The target is a type II toxin-antitoxin system HigB family toxin from Chamaesiphon.

Target sequence: MHIISRKRLLEFAKIHADSETPLDTWYRIAKAAEWQNLVELREAYPSADLVGIYTIFNIKGNHYRLIGEINYRSGTIFVRDILTHAEYDKDEWK

Starting nanobody, numbered sequentially along the chain: QVQLQESGGGLVQAGGSLRLSCTTSGRTSSIVAISWFRQAPGEEREFVGAIVWAVDFTDYADSVKGRFTISRDNAKNTFYLQMNSLKTEDTAVYYCAAQGNANFYGEEFADYWGQGTQVTVSS

This is the structural model for those sequences.
Amino acid sequence: MHIISRKRLLEFAKIHADSETPLDTWYRIAKAAEWQNLVELREAYPSADLVGIYTIFNIKGNHYRLIGEINYRSGTIFVRDILTHAEYDKDEWK
Amino acid sequence: QVQLQESGGGLVQAGGSLRLSCTTSGRTSSIVAISWFRQAPGEEREFVGAIVWAVDFTDYADSVKGRFTISRDNAKNTFYLQMNSLKTEDTAVYYCAAQGNANFYGEEFADYWGQGTQVTVSS
Repeated sequence: MHIISRKRLLEFAKIHADSETPLDTWYRIAKAAEWQNLVELREAYPSADLVGIYTIFNIKGNHYRLIGEINYRSGTIFVRDILTHAEYDKDEWK
Repeated sequence: QVQLQESGGGLVQAGGSLRLSCTTSGRTSSIVAISWFRQAPGEEREFVGAIVWAVDFTDYADSVKGRFTISRDNAKNTFYLQMNSLKTEDTAVYYCAAQGNANFYGEEFADYWGQGTQVTVSS
């Protein structure tokens, strides 16, 4: 998949150092993937959730949420936000 | 539950090759990644490499890149670590680990572990 943008991952990791390796792992796997739909995506990330137009990935277990908007036709993932578990539960990111 | 069993460890001369096996059993449909770790005496357990077969993705530690290869049996029950050009520094207990997601770096993310197999590389 084409990931837009890695910069947002790096910025979050500067604040949350323990997220650096988990986010880099996610980036490298998603970049290598050719997901056509949510079923294929869930073969690598079974706990990924669809909330409206957003696909939510768990990062470092339940510590962080990566909020992506996926265009399966273009093979593109827009990284909309990365949140702590607490920030995600506030439901303000929508 | 998932059970993991390593095999294929032993004594090998430096420059030699060895193939380790990790056989999986039980509720294996929940597993998305297999990782290999190793631990030398007095050292911390370190990442060796991993496979995420649904994405056809592999990765390796810099210290073994180009020498070690992870592969999967077509039957989906066995994973291999092919170790070539072995060095005395590769002497360790080797562990396979299984995960329910593709985040395979760091031992804290492994859901299941094998008991380990000893690899000893003599000069």

All structures and binding outcomes described here were predicted by computer, and none was measured.

The first candidate changed Ala54 to Tyr in the nanobody's CDR2, where the alanine lay against the target's Glu43. It was predicted to bind far worse than its parent, the starting design, which was kept. No reliable complex emerged, perhaps because a phenol ring needed more room than the site offered.

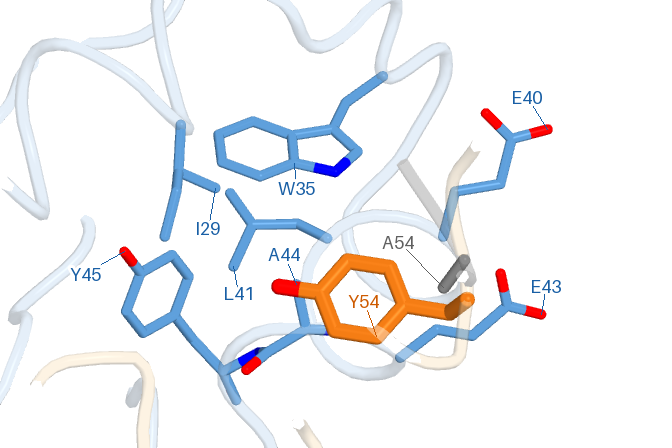
Ala54 to Tyr, overlaid on the parent's pose near target Glu43 and Ala44, with the old side chain gray, the new one orange and target residues blue. These views use one predicted model apiece and draw its polar contacts as dashes; a bond that most other predictions lack is treated as absent in the text.

In CDR1, Val32 to Gln replaced a side chain that rested on the target's Pro46. Predicted binding was far worse, and the binder's placement became uncertain. A long polar amide was probably a poor substitute for compact valine against the nonpolar proline ring.

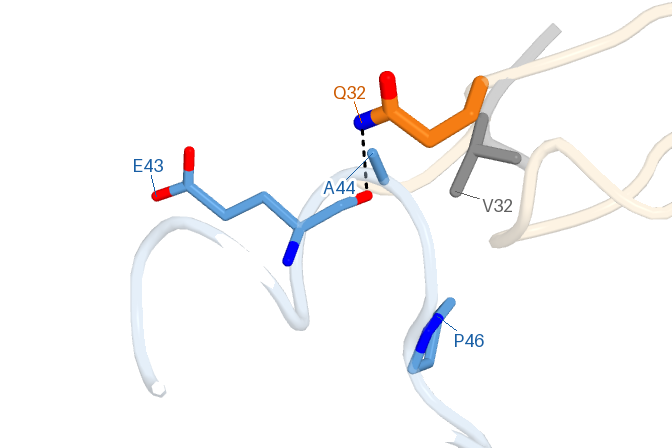
Val32 to Gln beside target Glu43, Ala44 and Pro46.

Val32 to Asp put a shorter, charged residue at the same Pro46 contact. This candidate was also predicted to bind far worse. It gave no dependable structure, but lost hydrophobic contact could explain both results, with repulsion from the target's Glu43 a possible added cost for aspartate.

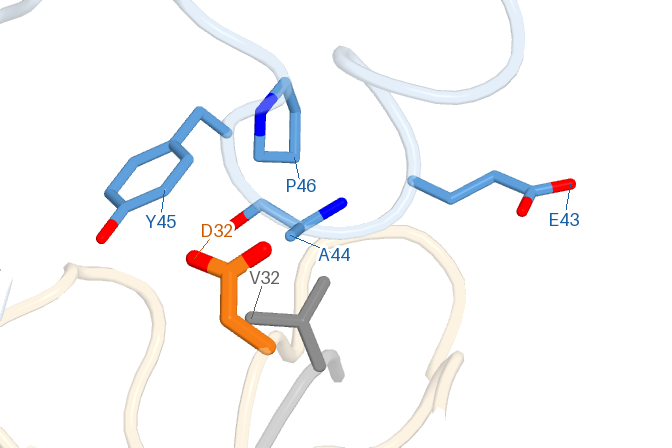
Val32 to Asp, overlaid on the parent's pose near target Glu43 and Pro46.

Asp59 to Ile altered the CDR2 residue that formed a salt bridge with the target's Arg28. The prediction was for far worse binding. The complex could not be modelled with confidence, plausibly because a hydrocarbon offered the arginine neither a countercharge nor hydrogen bonds.

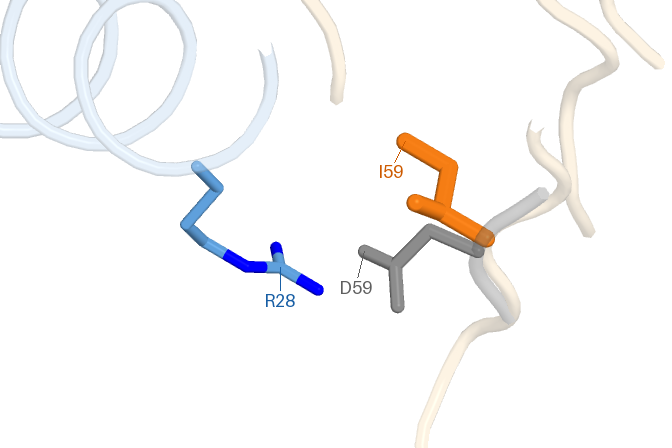
Asp59 to Ile, overlaid on the parent's pose near target Arg28.

In CDR3, Tyr105 to His exchanged the ring lying on Thr25, in a target helix. Predicted binding was essentially unchanged, and the parent stayed. Histidine touched the target's Thr21 as well as Thr25, suggesting that a smaller aromatic ring could cover this surface comparably.

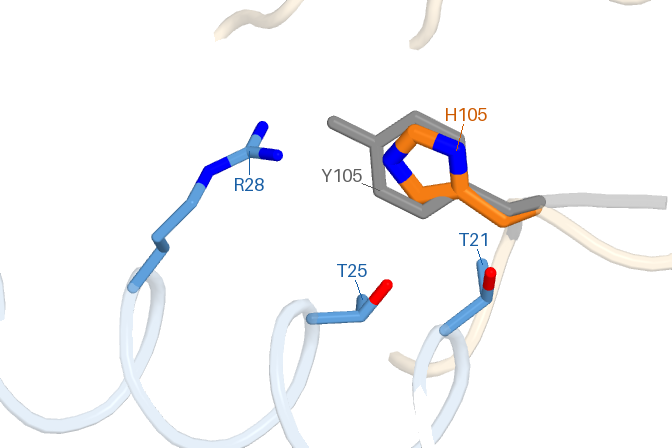
Tyr105 to His beside target Thr21, Thr25 and Arg28.

Asn101 to Pro changed a CDR3 residue that only grazed the target's Ala44 and Pro46. The candidate was predicted to bind far worse and had no well-defined placement. Such light contacts hardly explained the loss; proline, which restricts the backbone and lacks an amide hydrogen, may have distorted the loop.

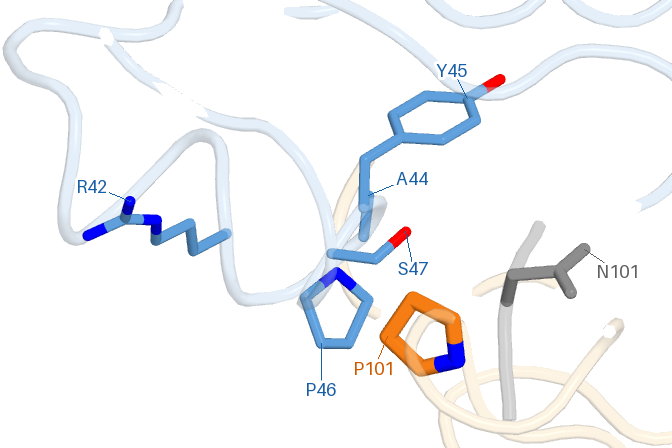
Asn101 to Pro, overlaid on the parent's pose near target Ala44, Pro46 and Ser47.

Phe104 to Tyr added a hydroxyl to the CDR3 ring that packed against the target's Ile29. This candidate was predicted to bind better and became the parent. Tyrosine kept the Ile29 contact and also reached Thr25. A ring with a polar tip probably suited a helix face bearing both hydrocarbon and hydroxyl groups.

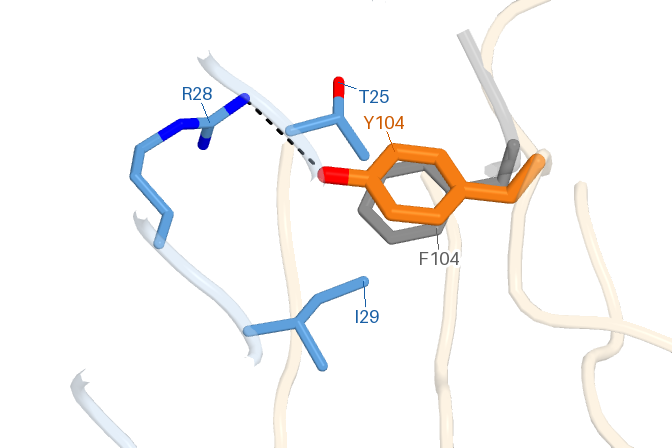
Phe104 to Tyr beside target Thr25, Arg28 and Ile29.

On this parent, Asp59 to Tyr replaced the acid paired with the target's Arg28. Binding was predicted to be worse. Tyrosine merely brushed target Thr25 and Arg28, and the binder's Val32 lost contact with target Ala44. Together with the isoleucine result, this suggested that the charge pairing mattered at position 59.

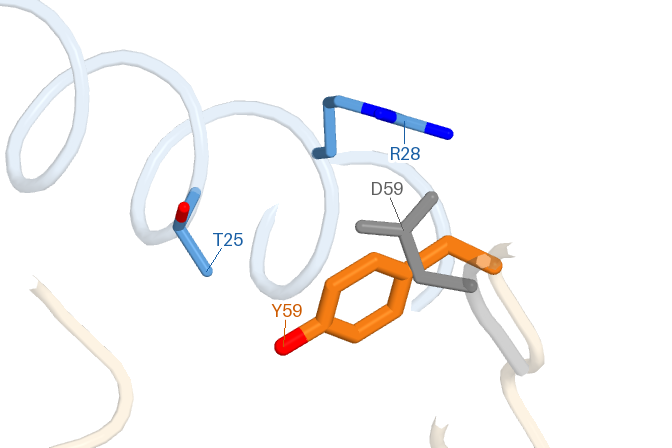
Asp59 to Tyr beside target Thr25 and Arg28.

Tyr104 to Val substituted a small branched residue for the ring spanning the target's Thr25 and Ile29. The candidate was predicted to bind far worse. Its position on the target was unresolved, but valine was probably too short to reach the helix as phenylalanine and tyrosine had.

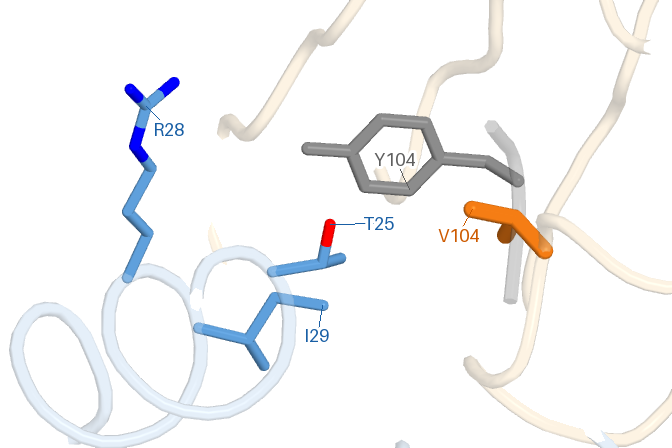
Tyr104 to Val beside target Thr25, Arg28 and Ile29.

Phe57 to Asp changed the CDR2 ring that lay across the target's Arg28 and Ile29. Far worse binding was predicted, with no trustworthy arrangement of the chains. Although an acid can pair with arginine, this site apparently needed a broad nonpolar face against the isoleucine and the arginine's aliphatic stem.

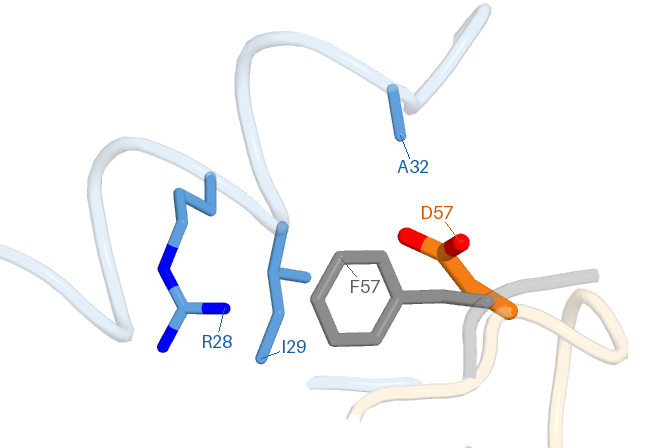
Phe57 to Asp, overlaid on the parent's pose near target Arg28, Ile29 and Ala32.

Asn101 to Asp converted the amide lightly touching the target's Ala44 and Pro46 into an acid of similar shape. Predicted to bind better, this candidate became the parent, now carrying Asp101 and Tyr104. The aspartate also approached Tyr45 and Ser47 in a target loop. A carboxylate may have suited the serine hydroxyl, though the contacts were too faint to establish a cause.

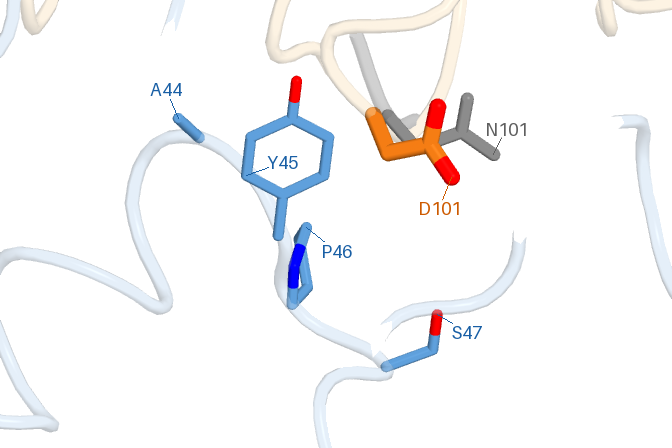
Asn101 to Asp beside target Ala44, Tyr45, Pro46 and Ser47.

Phe57 to Asp was then made in the new parent, again replacing the ring on the target's Arg28 and Ile29. Once more the candidate was predicted to bind far worse, and no reliable complex formed. Asp101 apparently could not compensate for the missing CDR2 packing.

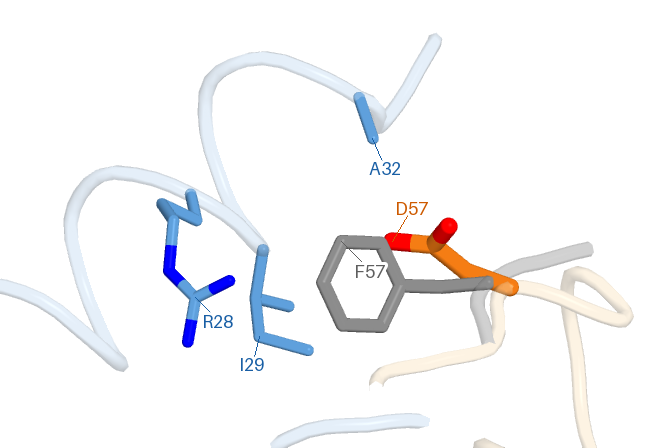
Phe57 to Asp, overlaid on the newer parent's pose near target Arg28, Ile29 and Ala32.

Tyr105 to Asp replaced a ring that by now contacted the target's Thr21, Pro22 and Thr25. Predicted binding was far worse, and the binding mode was left uncertain. A short, strongly hydrated acid was probably ill suited to covering a proline ring and threonine methyl groups.

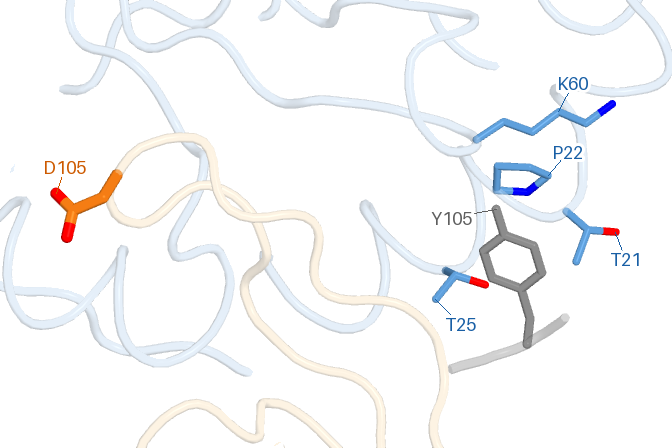
Tyr105 to Asp, overlaid on the parent's pose near target Thr21, Pro22 and Thr25.

Tyr105 to Arg brought the opposite charge to the same threonine and proline patch. It too was predicted to bind far worse. The new arginine sat close to the target's Arg28, where repulsion was likely, and the binder's Val32 lost its packing on target Glu43. Since histidine had been tolerated, the position appeared to prefer an uncharged ring.

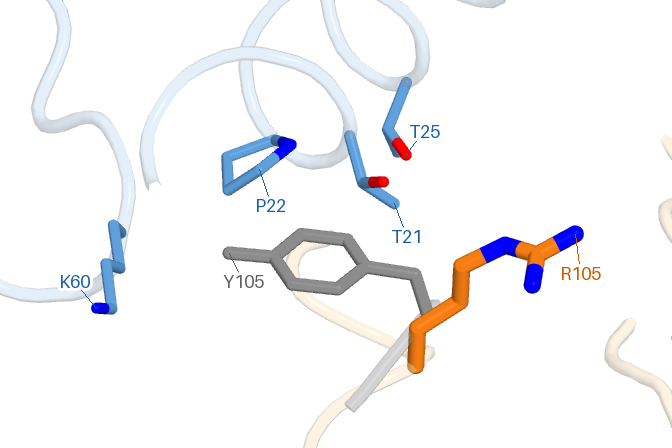
Tyr105 to Arg beside target Thr21, Pro22, Thr25 and Lys60.

Tyr105 to Phe removed only the hydroxyl from the ring on the target's Thr21, Pro22 and Thr25. The candidate was predicted to bind better and was carried forward as the parent. Phe105 stayed on Thr25, while the binder's Tyr104 left target Thr25 and Ile29 and picked up Thr21. The binder also gained hydrogen bonds from Asp101 to target Ser47 and from Asn103 to the backbone of target Asn58. The benefit may therefore have come from CDR3 settling differently as a whole.

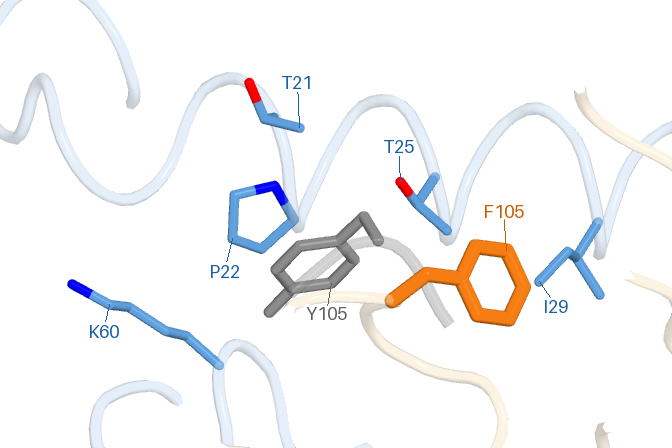
Tyr105 to Phe beside target Thr21, Pro22, Thr25 and Ile29.

Tyr104 to Glu exchanged the ring now resting on the target's Thr21 and Pro22 for a flexible acid. The prediction was for worse binding. Glutamate held only Pro22; the binder's Asp101 lost its Tyr45 packing and Ser47 hydrogen bond, and its Ala102 no longer packed against target Ala44. New contacts from the binder's Val55 to target Ile29 and Ala32 seemingly did not offset the loosening of CDR3.

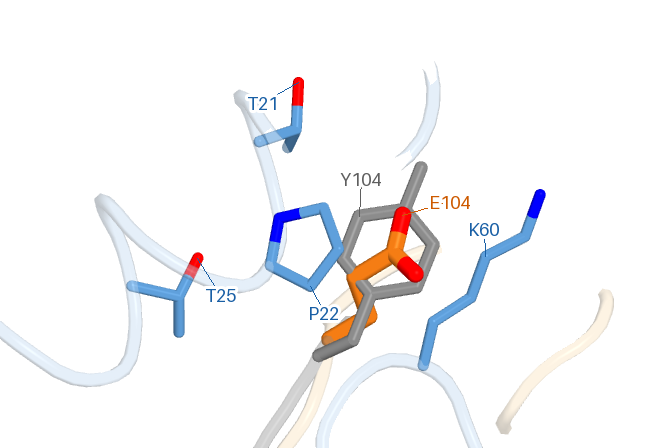
Tyr104 to Glu beside target Thr21, Pro22, Thr25 and Lys60.

Asp101 to Leu changed the residue that lay against the target's Tyr45 and Pro46 and hydrogen-bonded to Ser47. This candidate was predicted to bind far worse and could not be placed reliably. Leucine's side chain cannot bond to serine, and its greater bulk may have crowded the loop.

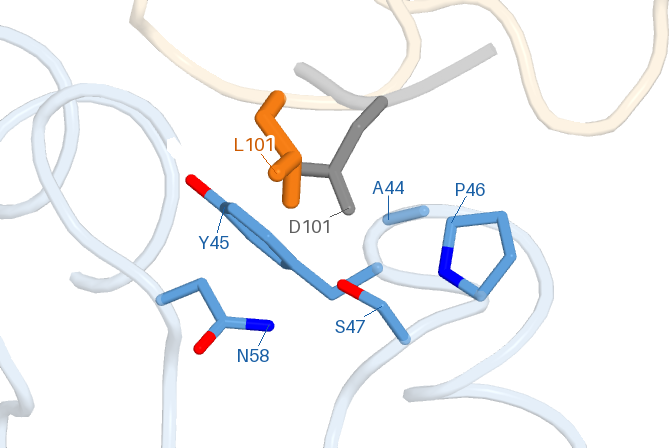
Asp101 to Leu beside target Tyr45, Pro46, Ser47 and Asn58.

Asp101 to Asn returned the starting amide to that site on the target's Tyr45, Pro46 and Ser47. Binding was predicted to be worse, so aspartate was retained. Asparagine kept the Ser47 hydrogen bond but not the packing, suggesting that the charged group seated the loop better or accepted the bond more strongly.

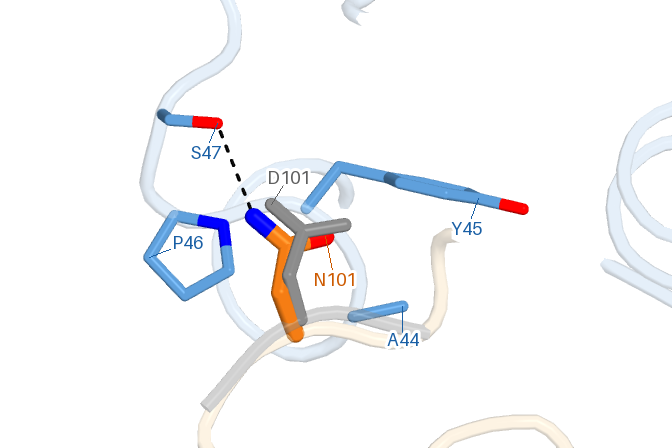
Asp101 to Asn beside target Ala44, Tyr45, Pro46 and Ser47.

The best design of the series combined Asn101 to Asp, Phe104 to Tyr and Tyr105 to Phe. It had a confidently modelled interface and was predicted to bind far better than the starting nanobody.

Its sequence: QVQLQESGGGLVQAGGSLRLSCTTSGRTSSIVAISWFRQAPGEEREFVGAIVWAVDFTDYADSVKGRFTISRDNAKNTFYLQMNSLKTEDTAVYYCAAQGDANYFGEEFADYWGQGTQVTVSS

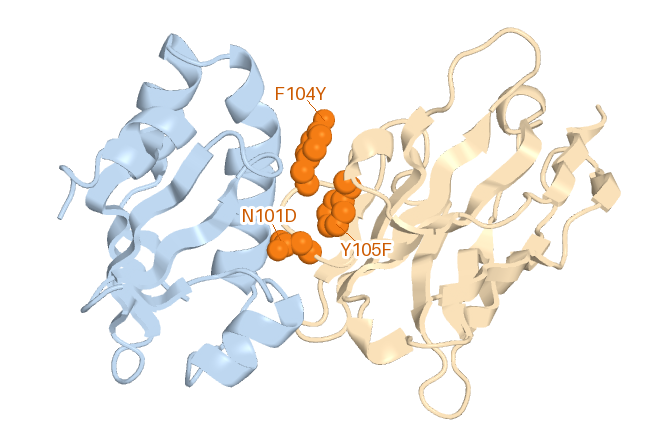
The whole final complex, with the target pale blue, the binder pale orange and the side chains that differ from the start as orange spheres.

Against this target, the predictions favored a binder with compact nonpolar residues in CDR1 and CDR2: Val32 on the target's Glu43, Ala44 and Pro46, and Ala54 on Glu43. At the helix bearing target Arg28 and Ile29, they favored an aromatic Phe57 for packing and an acidic Asp59 for the salt bridge. In CDR3, they preferred a small acid at 101, bonded to target Ser47, and uncharged rings at 104 and 105 over target Thr21, Pro22 and Thr25, with tyrosine followed by phenylalanine the best pairing tried.

The binder's other contacts were never varied, so their preferences remained untested: Val55 with target Ala33 and Trp35, Ala102 with Tyr45 and the backbone of Ala44, Asn103 with Asn58 and Ile59, and Phe109 with Lys60 and Gly61. On the binder, the predictions disfavored polar residues at 32, a bulky ring at 54, an acid at 57, loss of the acid at 59, proline or leucine at 101, a small or acidic residue at 104, and either charge at 105.